Swaps in an antibody Fv designed against a DUF6894 domain-containing protein

The target is a DUF6894 domain-containing protein from Sphingomonadaceae.

Target sequence: MPRFFFHVHNGHGETHDDEGLDLPGQSHARSVAIDSIRSILAEEARHGLIDLQGHIDITEGADVLFTIAFTEAFELKLPVGSNA

Starting Fv, numbered sequentially along each chain: VH: EVQLQESGPSLVKPSQTLSLTCSVTGDSISSQRASWIRKFPGNKLEYMGYITSRGSTYYHPSLKSRISITRDTSKNQYYLQLNSVTTEDTATYYCARRQFKYWGQGTSVTVSS VL: DIVLTQSPATLSVTPGDSVSLSCRASQSVYYLLHWYQQKSHESPRLLIKYANTRESGIPSRFSGSGSGTDFTLSINSVETEDFGMYFCQQRGIFLQTFGGGTKLEIK

The two are predicted to dock like this:
């Protein structure tokens, strides 16, 4: 299986992925990135924080294959007139 | 030949800071990430967080307010600090490397008055 | 967190028996499910990575199968050194969780 690397960029800077995950293809890597963002933000939400600042760059070797923004993992519905 | 060994106090009082060291031989800590894991009485394993080969950290959200993972590349050591401990932090603490292939032997820590 | 539910909690067998241990995830973890053995007073030992890939040096009587949410560790012809605790683990980008364990004990 090819190995994909997930480099995280958020308010704390870059967390470089030096291990990677073995996955069948880019579709799986996209799903893992989305599910991982959902899992961590759900857990942080249990402690009173929803911070959507950031993205994950997915690489295979040196090239960025695609990027997932944290906001892409959710559909947000806000009250009418909210100042988001 | 890669070997990890945890060390630190076996007894810590509530509200104090738990400080542990993971010493690595046979490999440079700059080459791979390391994780800290603990096992509670009753055999429940809990992942705590990691530090990357570049020194960036990630912490489990339930511990984020109390945990710090650091390293000293010149001593080839990782460090765990856990602030404001309670009796619920009583556990055996492990460090692990290379996608959890290599584990230390564990160090038992009791939090008690 | 993704919850991993292992069953049975305890499995009593005679050496030579073949057994299967179950790990069920609360949501799909794809193939990102790993198996560990921990004997009394020892650290965990990686057995199977990515659901079905045996780690180097692990006897061929150990095998893993499954994907998504349902995973199985199989031990063909249990040997006396196989008794102990068995844990499954899922590894994501951020969060990693372990199952509650299955104790394999001599009948």

All structures and outcomes here are computed predictions, and none has been checked by experiment.

What happens with heavy Arg98Glu + light Phe94Leu? In the parent, meaning the best design so far, heavy Arg98 in CDR-H3 only grazes the target's Glu19. Light Phe94 in CDR-L3 lies against the target's Val8, Ser36, Ile40 and Ile56.

Result: The mutant scores level with the parent, which stays. Glu98 still only grazes Glu19, while Leu94 keeps Val8 and Ile40 and trades the other two for Thr15. Heavy Arg33 gains a hydrogen bond to the target's His16 backbone, and light Leu32 loses the target's Leu23. A smaller hydrophobic side chain seems tolerable at 94, though the two swaps could offset each other.

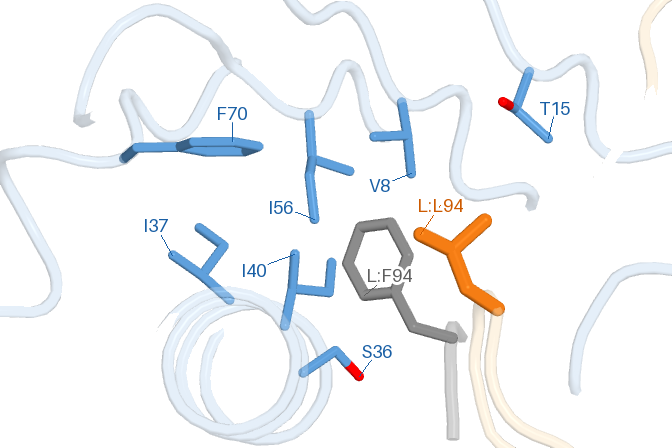
Light Phe94Leu near target Val8, Thr15, Ser36, Ile40 and Ile56, with the old side chain gray, the new one orange and the target's residues blue. Throughout, dashed lines are the polar contacts of just the one model drawn; some don't hold up in repeat predictions, and the text doesn't count them.

How does light Leu95Pro fare? This CDR-L3 leucine rests on the target's Ser39 and Ile40.

Result: It scores far below the parent and is dropped. No reliable bound arrangement is predicted, so its contacts cannot be read. Proline restricts the backbone and lacks an amide hydrogen, so it may distort the loop that also presents light residues 93 and 94.

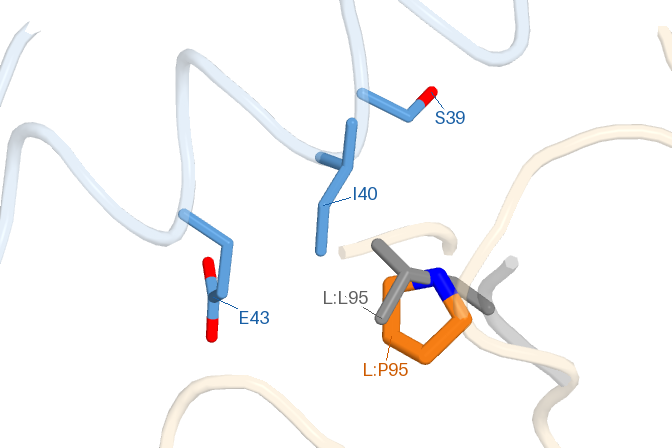
Light Leu95Pro, laid onto the parent's pose, beside target Ser39, Ile40 and Glu43.

What does light Ile93Val do? Ile93, also in CDR-L3, touches the target's Phe6, Val32, Ala33 and Ser36.

Result: The swap is predicted to strengthen binding, and the mutant becomes the parent. Val93 keeps Phe6 and Ser36 and adds a backbone hydrogen bond to Ser36, while neighboring light Phe94 gains the target's Ile37 and Phe70. Removing one carbon probably lets the loop settle more snugly between the target's strand and helix.

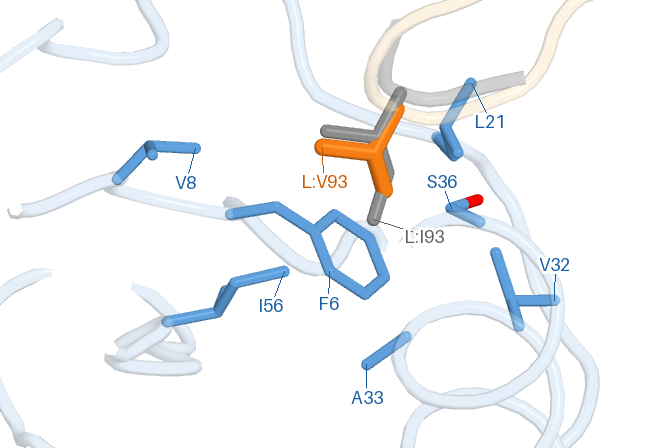
Light Ile93Val among target Phe6, Val32, Ala33 and Ser36.

What follows from light Tyr31Asn? In the current parent, this CDR-L1 tyrosine has no consistent contact with the target.

Result: The mutant is superior by the score and takes over as parent. Asn31 hydrogen-bonds to the backbone of the target's Asp22, and light Tyr30 gains packing against the target's Asp35. A short amide apparently suits this exposed loop backbone better than a large ring with no steady partner.

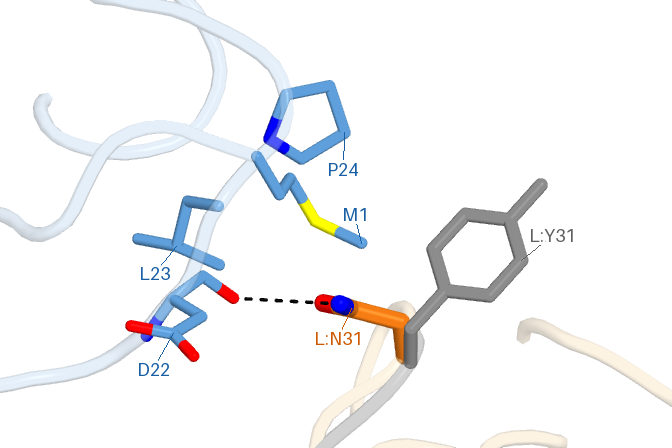
Light Tyr31Asn near target Met1, Asp22, Leu23 and Pro24.

How does light Gln27Tyr + light Val93Tyr compare? Gln27 in CDR-L1 just brushes the target's Asp35 and Ser39. Val93 touches the target's Phe6 and Ser36, with a backbone hydrogen bond to the latter.

Result: This pair is predicted to bind far more weakly and is discarded. Tyr27 finds no steady partner. Tyr93 touches Phe6, Val8, Asp17 and Ser36 and hydrogen-bonds to the Phe6 backbone, but the Ser36 bond disappears and light Phe94 loses Ile37 and Phe70. The bulky ring may displace the loop, although neither swap is tested alone.

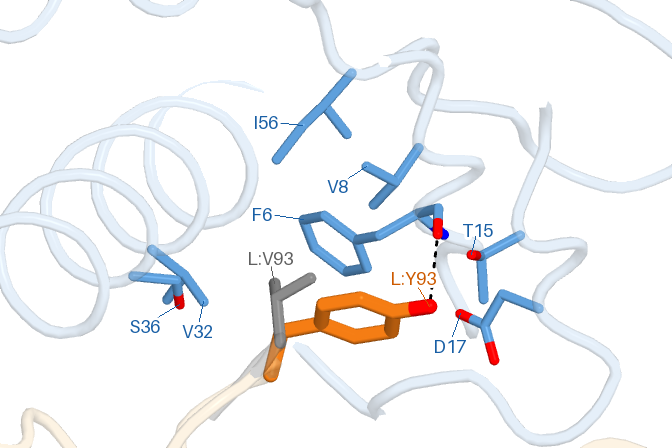
Light Val93Tyr among target Phe6, Val8, Asp17 and Ser36.

What about light Tyr50Asp? This CDR-L2 tyrosine lies against the target's Leu21 and Asp22 and hydrogen-bonds to the Asp22 backbone.

Result: Binding is predicted to weaken, so Tyr50 stays. Asp50 loses those contacts and puts a negative charge close to Asp22, while light Lys49 ends up near the target's similarly charged Arg3. Both lost packing and repulsion plausibly contribute.

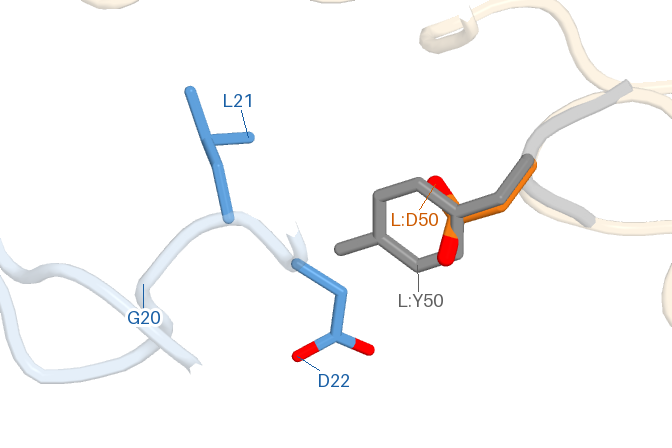
Light Tyr50Asp beside target Gly20, Leu21 and Asp22.

And light Tyr50Thr, which replaces the same ring and its contacts with target Leu21 and Asp22 by a small neutral side chain?

Result: It too scores below the parent and is set aside. Threonine scarcely reaches Asp22. Since an uncharged replacement also loses ground, the tyrosine's reach, packing and hydrogen bond probably matter in their own right.

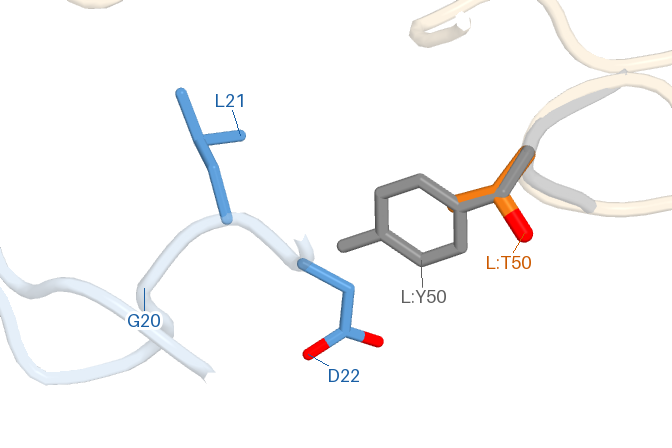
Light Tyr50Thr beside target Gly20, Leu21 and Asp22.

What comes of heavy Gln32His + heavy Arg33Asn in CDR-H1? Gln32 skims the target's Asp18 and Glu19. Arg33 forms a salt bridge with the target's Asp17 and leans on Glu19.

Result: The score is essentially unchanged, and the parent is kept. His32 makes no lasting contact, and Asn33 retains only the Glu19 packing. The Asp17 salt bridge goes, as does one between heavy Arg54 and the target's Glu14, suggesting that these charge pairs add little.

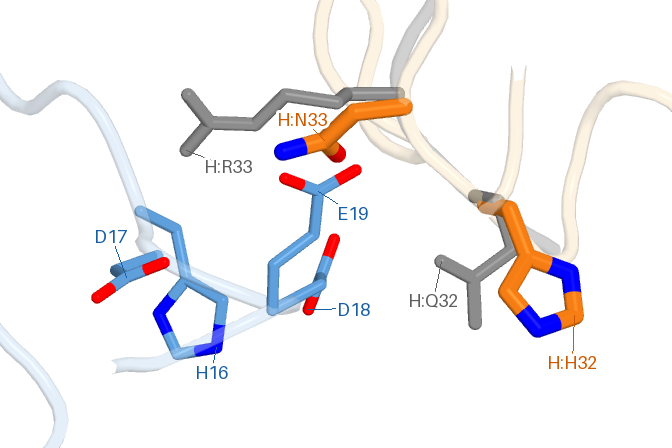
Heavy Gln32His + heavy Arg33Asn near target Asp17, Asp18 and Glu19.

What does heavy Arg33Asn do alone, replacing the arginine that pairs with target Asp17 and touches Glu19?

Result: It scores about the same as the parent and is not adopted. Asn33 again touches Glu19 without the salt bridge. The bridge therefore looks dispensable, perhaps because water competes for charges on this acidic loop.

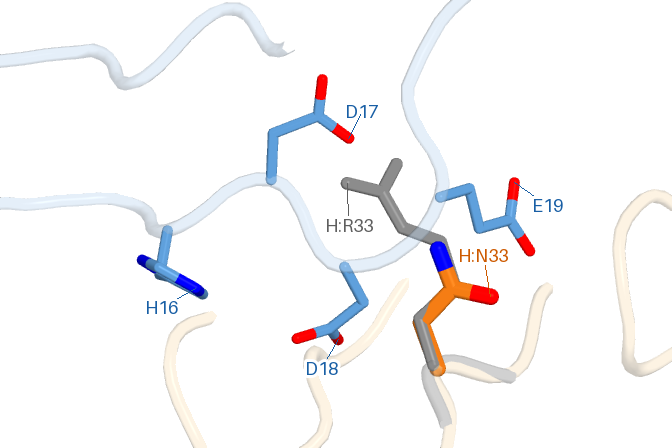
Heavy Arg33Asn near target Asp17, Asp18 and Glu19.

How does heavy Arg54Lys fare? This CDR-H2 arginine forms a salt bridge with the target's Glu14 and rests against His16.

Result: Predicted binding hardly changes, and Arg54 remains. Lysine keeps the His16 contact but, despite its positive charge, makes no bridge to Glu14. That pairing again appears to count for little.

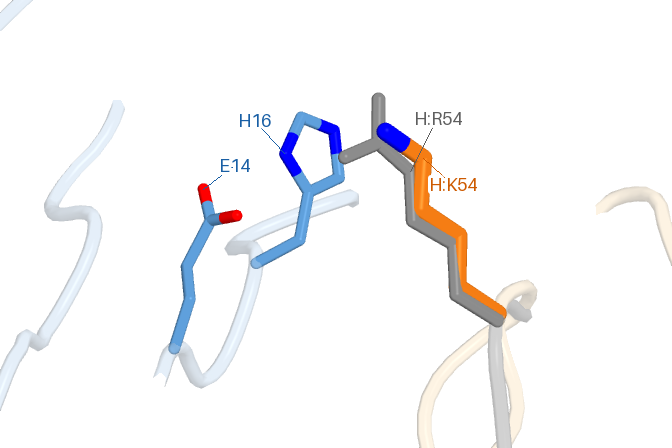
Heavy Arg54Lys beside target Glu14 and His16.

What is the effect of heavy Ser53Thr? This CDR-H2 serine hydrogen-bonds to the target's Asp18.

Result: The mutant ties with the parent, which stands. Threonine preserves the hydroxyl and its bond, adding a backbone hydrogen bond and packing with Asp18. There seems to be room for the methyl group, but the extra contacts bring no evident gain.

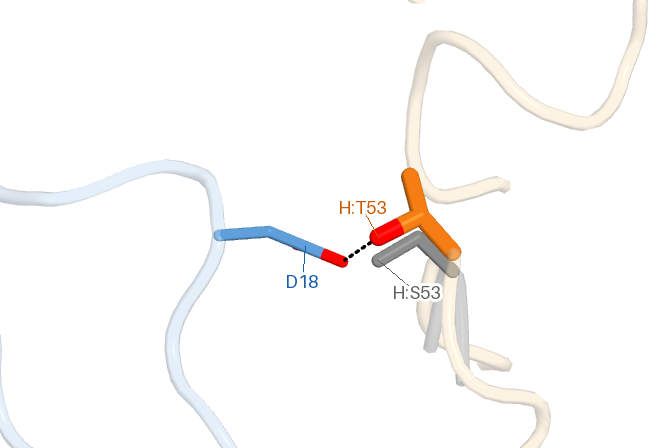
Heavy Ser53Thr beside target Asp18.

And heavy Ser53Asn, which puts an amide in place of the hydroxyl bonded to target Asp18?

Result: Neither superior nor inferior by the score, it is left behind. Asn53 touches Asp18 and bonds to it through the backbone only, and heavy Arg54 loses its bridge to Glu14. The position appears to accept several small polar residues.

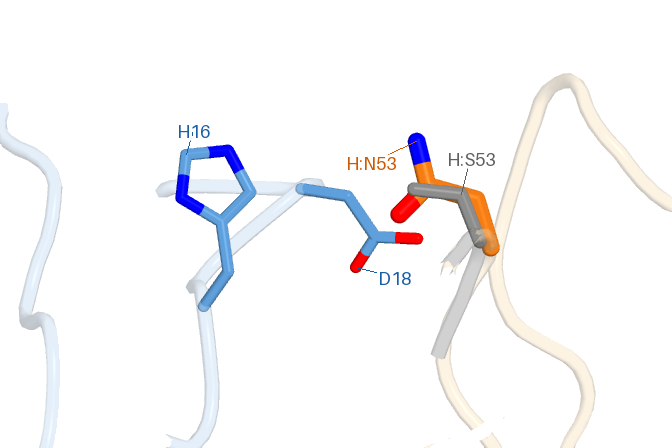
Heavy Ser53Asn near target His16 and Asp18.

What happens with light Arg91Ser? This CDR-L3 arginine makes only glancing contact with the target's Leu21.

Result: The mutant scores far below the parent and is rejected, with no dependable placement on the target. So small a contact does not explain the loss. Arg91 may support the loop's shape or the meeting of the heavy and light chains, but that is conjecture.

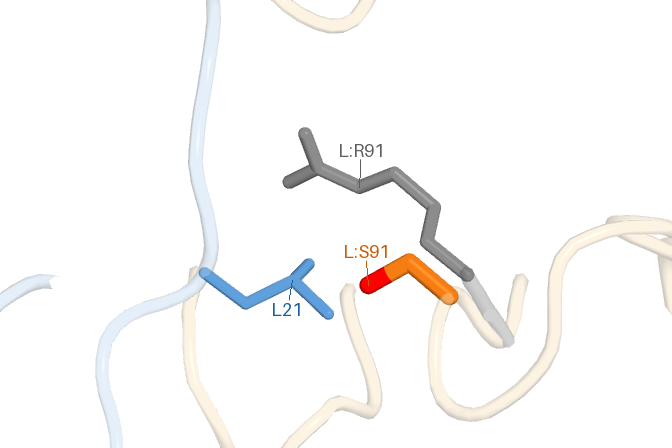
Light Arg91Ser, laid onto the parent's pose, near target Leu21.

How does light Tyr30Leu compare? This CDR-L1 tyrosine lies along the target's helix at Ser31, Val32 and Asp35, and hydrogen-bonds to Asp35.

Result: It is predicted to bind more weakly, so the parent holds. Leu30 touches only the target's His28. Light Leu32 also loses Val32, and heavy Pro61 loses the target's Ile40 and Glu44. Leucine offers neither a flat ring nor a hydroxyl, which probably loosens the fit along the helix.

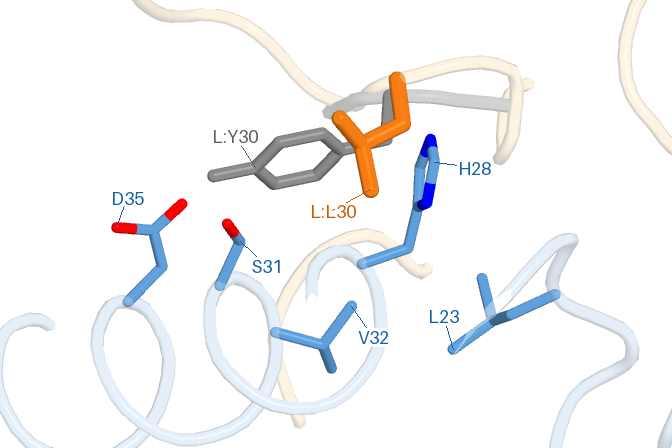
Light Tyr30Leu near target His28, Ser31, Val32 and Asp35.

What about light Tyr30Arg + light Leu95Ile? Tyr30 covers the target's Ser31, Val32 and Asp35 and bonds to Asp35, while Leu95 meets the target's Ser39 and Ile40.

Result: The pair is inferior by the score and goes no further. Arg30 forms a salt bridge with Asp35 but gives up the ring's packing. Ile95 touches Ile40 and Glu43, and light Asn31 loses its bond to the Asp22 backbone. A charge pair may be a poor substitute for the tyrosine, though Ile95 could share the cost.

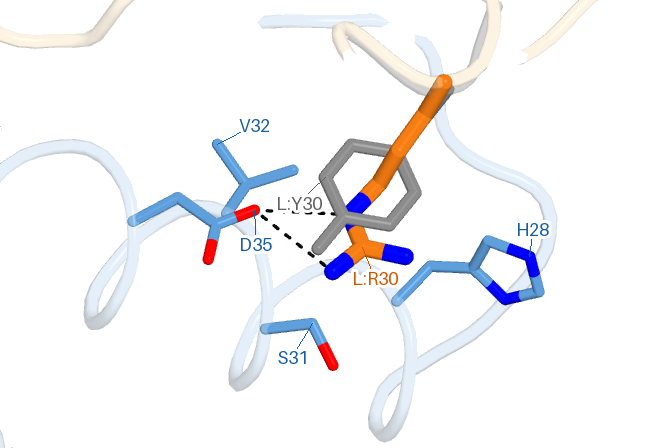
Light Tyr30Arg near target His28, Ser31, Val32 and Asp35.

What does heavy Arg54Asn do, removing the charge that pairs with target Glu14 and the long side chain that meets His16?

Result: The score stays about where it was, and so does the parent. Asn54 has only a faint contact with His16. Together with the lysine mutant, this suggests that neither charge nor length matters much here.

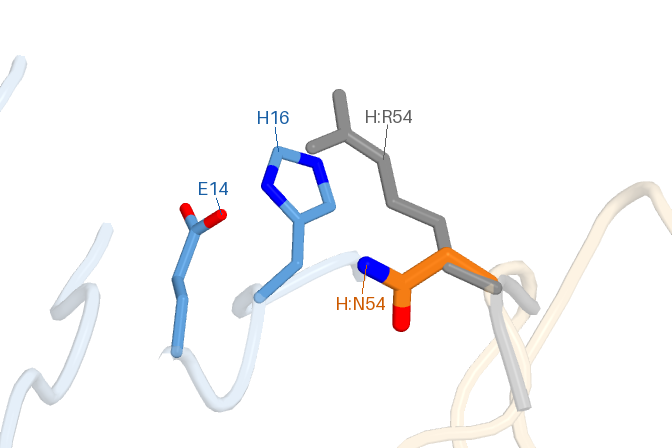
Heavy Arg54Asn beside target Glu14 and His16.

What follows from light Leu32Gly? This CDR-L1 leucine nestles against the target's Leu21, Leu23 and Val32.

Result: The swap is predicted to weaken binding greatly and is not kept. Gly32 makes no stable contact, and light Tyr30 loses its packing against Asp35, although light Asn31 picks up the target's Met1. Removing the side chain likely leaves a hydrophobic patch uncovered and makes the loop more flexible.

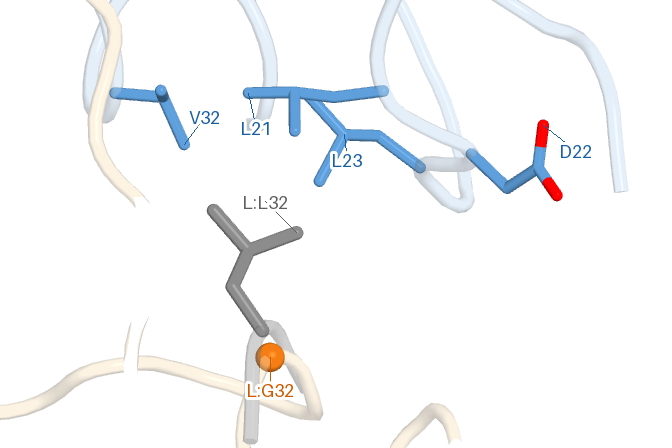
Light Leu32Gly near target Leu21, Leu23 and Val32.

How does heavy Thr52Asn + heavy Ser56Gln fare in CDR-H2? Thr52 lightly brushes the target's Thr15 and His16. Ser56 touches Thr15 and hydrogen-bonds to the target's Glu14 backbone.

Result: This mutant is predicted to bind more tightly and becomes the parent. Asn52 hydrogen-bonds to the His16 backbone and touches Asp18. Gln56 keeps the serine's contacts and adds another bond to the His16 backbone. Elsewhere, heavy Pro61 loses Ile40 and Glu44, and light Asp1 is no longer close to the target's like-charged Glu43. The two amides seem well matched to this loop's backbone, but their separate contributions are unknown.

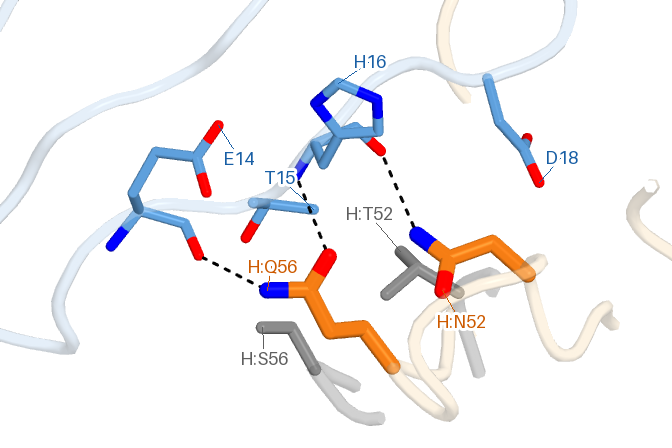
Heavy Thr52Asn + heavy Ser56Gln along target Glu14, Thr15, His16 and Asp18.

The best design overall carries heavy Thr52Asn + heavy Ser56Gln + light Tyr31Asn + light Ile93Val. It scores far above the start, and its interface is predicted with confidence.

Final Fv: VH: EVQLQESGPSLVKPSQTLSLTCSVTGDSISSQRASWIRKFPGNKLEYMGYINSRGQTYYHPSLKSRISITRDTSKNQYYLQLNSVTTEDTATYYCARRQFKYWGQGTSVTVSS VL: DIVLTQSPATLSVTPGDSVSLSCRASQSVYNLLHWYQQKSHESPRLLIKYANTRESGIPSRFSGSGSGTDFTLSINSVETEDFGMYFCQQRGVFLQTFGGGTKLEIK

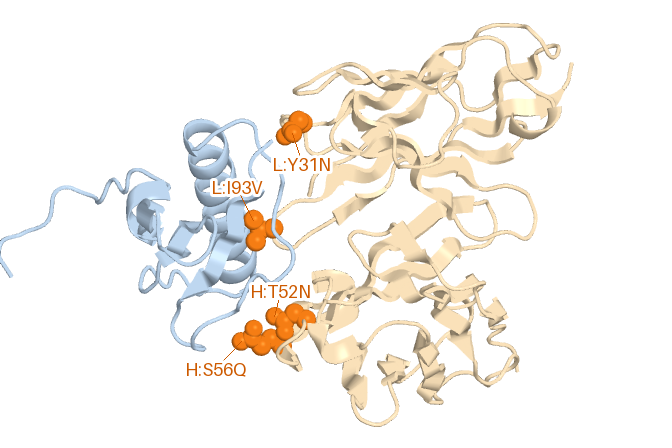
The final complex, with the target pale blue, the binder pale orange and side chains that differ from the start as orange spheres.

For this target, the predictions favor close hydrophobic and aromatic packing from the light chain. They support leucine at light 32 against target Leu21 and Leu23, and tyrosines at light 30 and 50 against the target's helix and its Asp22, respectively. Compact valine suits light 93 beside target Phe6 and Ser36, with hydrophobic residues at light 94 and 95 near target Ile40.

They also favor neutral amides that bond to the target's loop backbone: asparagine at light 31 for Asp22, and the asparagine and glutamine pair at heavy 52 and 56 for Glu14 and His16. Heavy 33, 53 and 54 tolerate the polar replacements tried, and the salt bridges there appear optional.

The predictions argue against proline at light 95, glycine at light 32, replacing either tyrosine, and probably a bulky ring at light 93. They also favor keeping light Arg91, however little of the target it touches.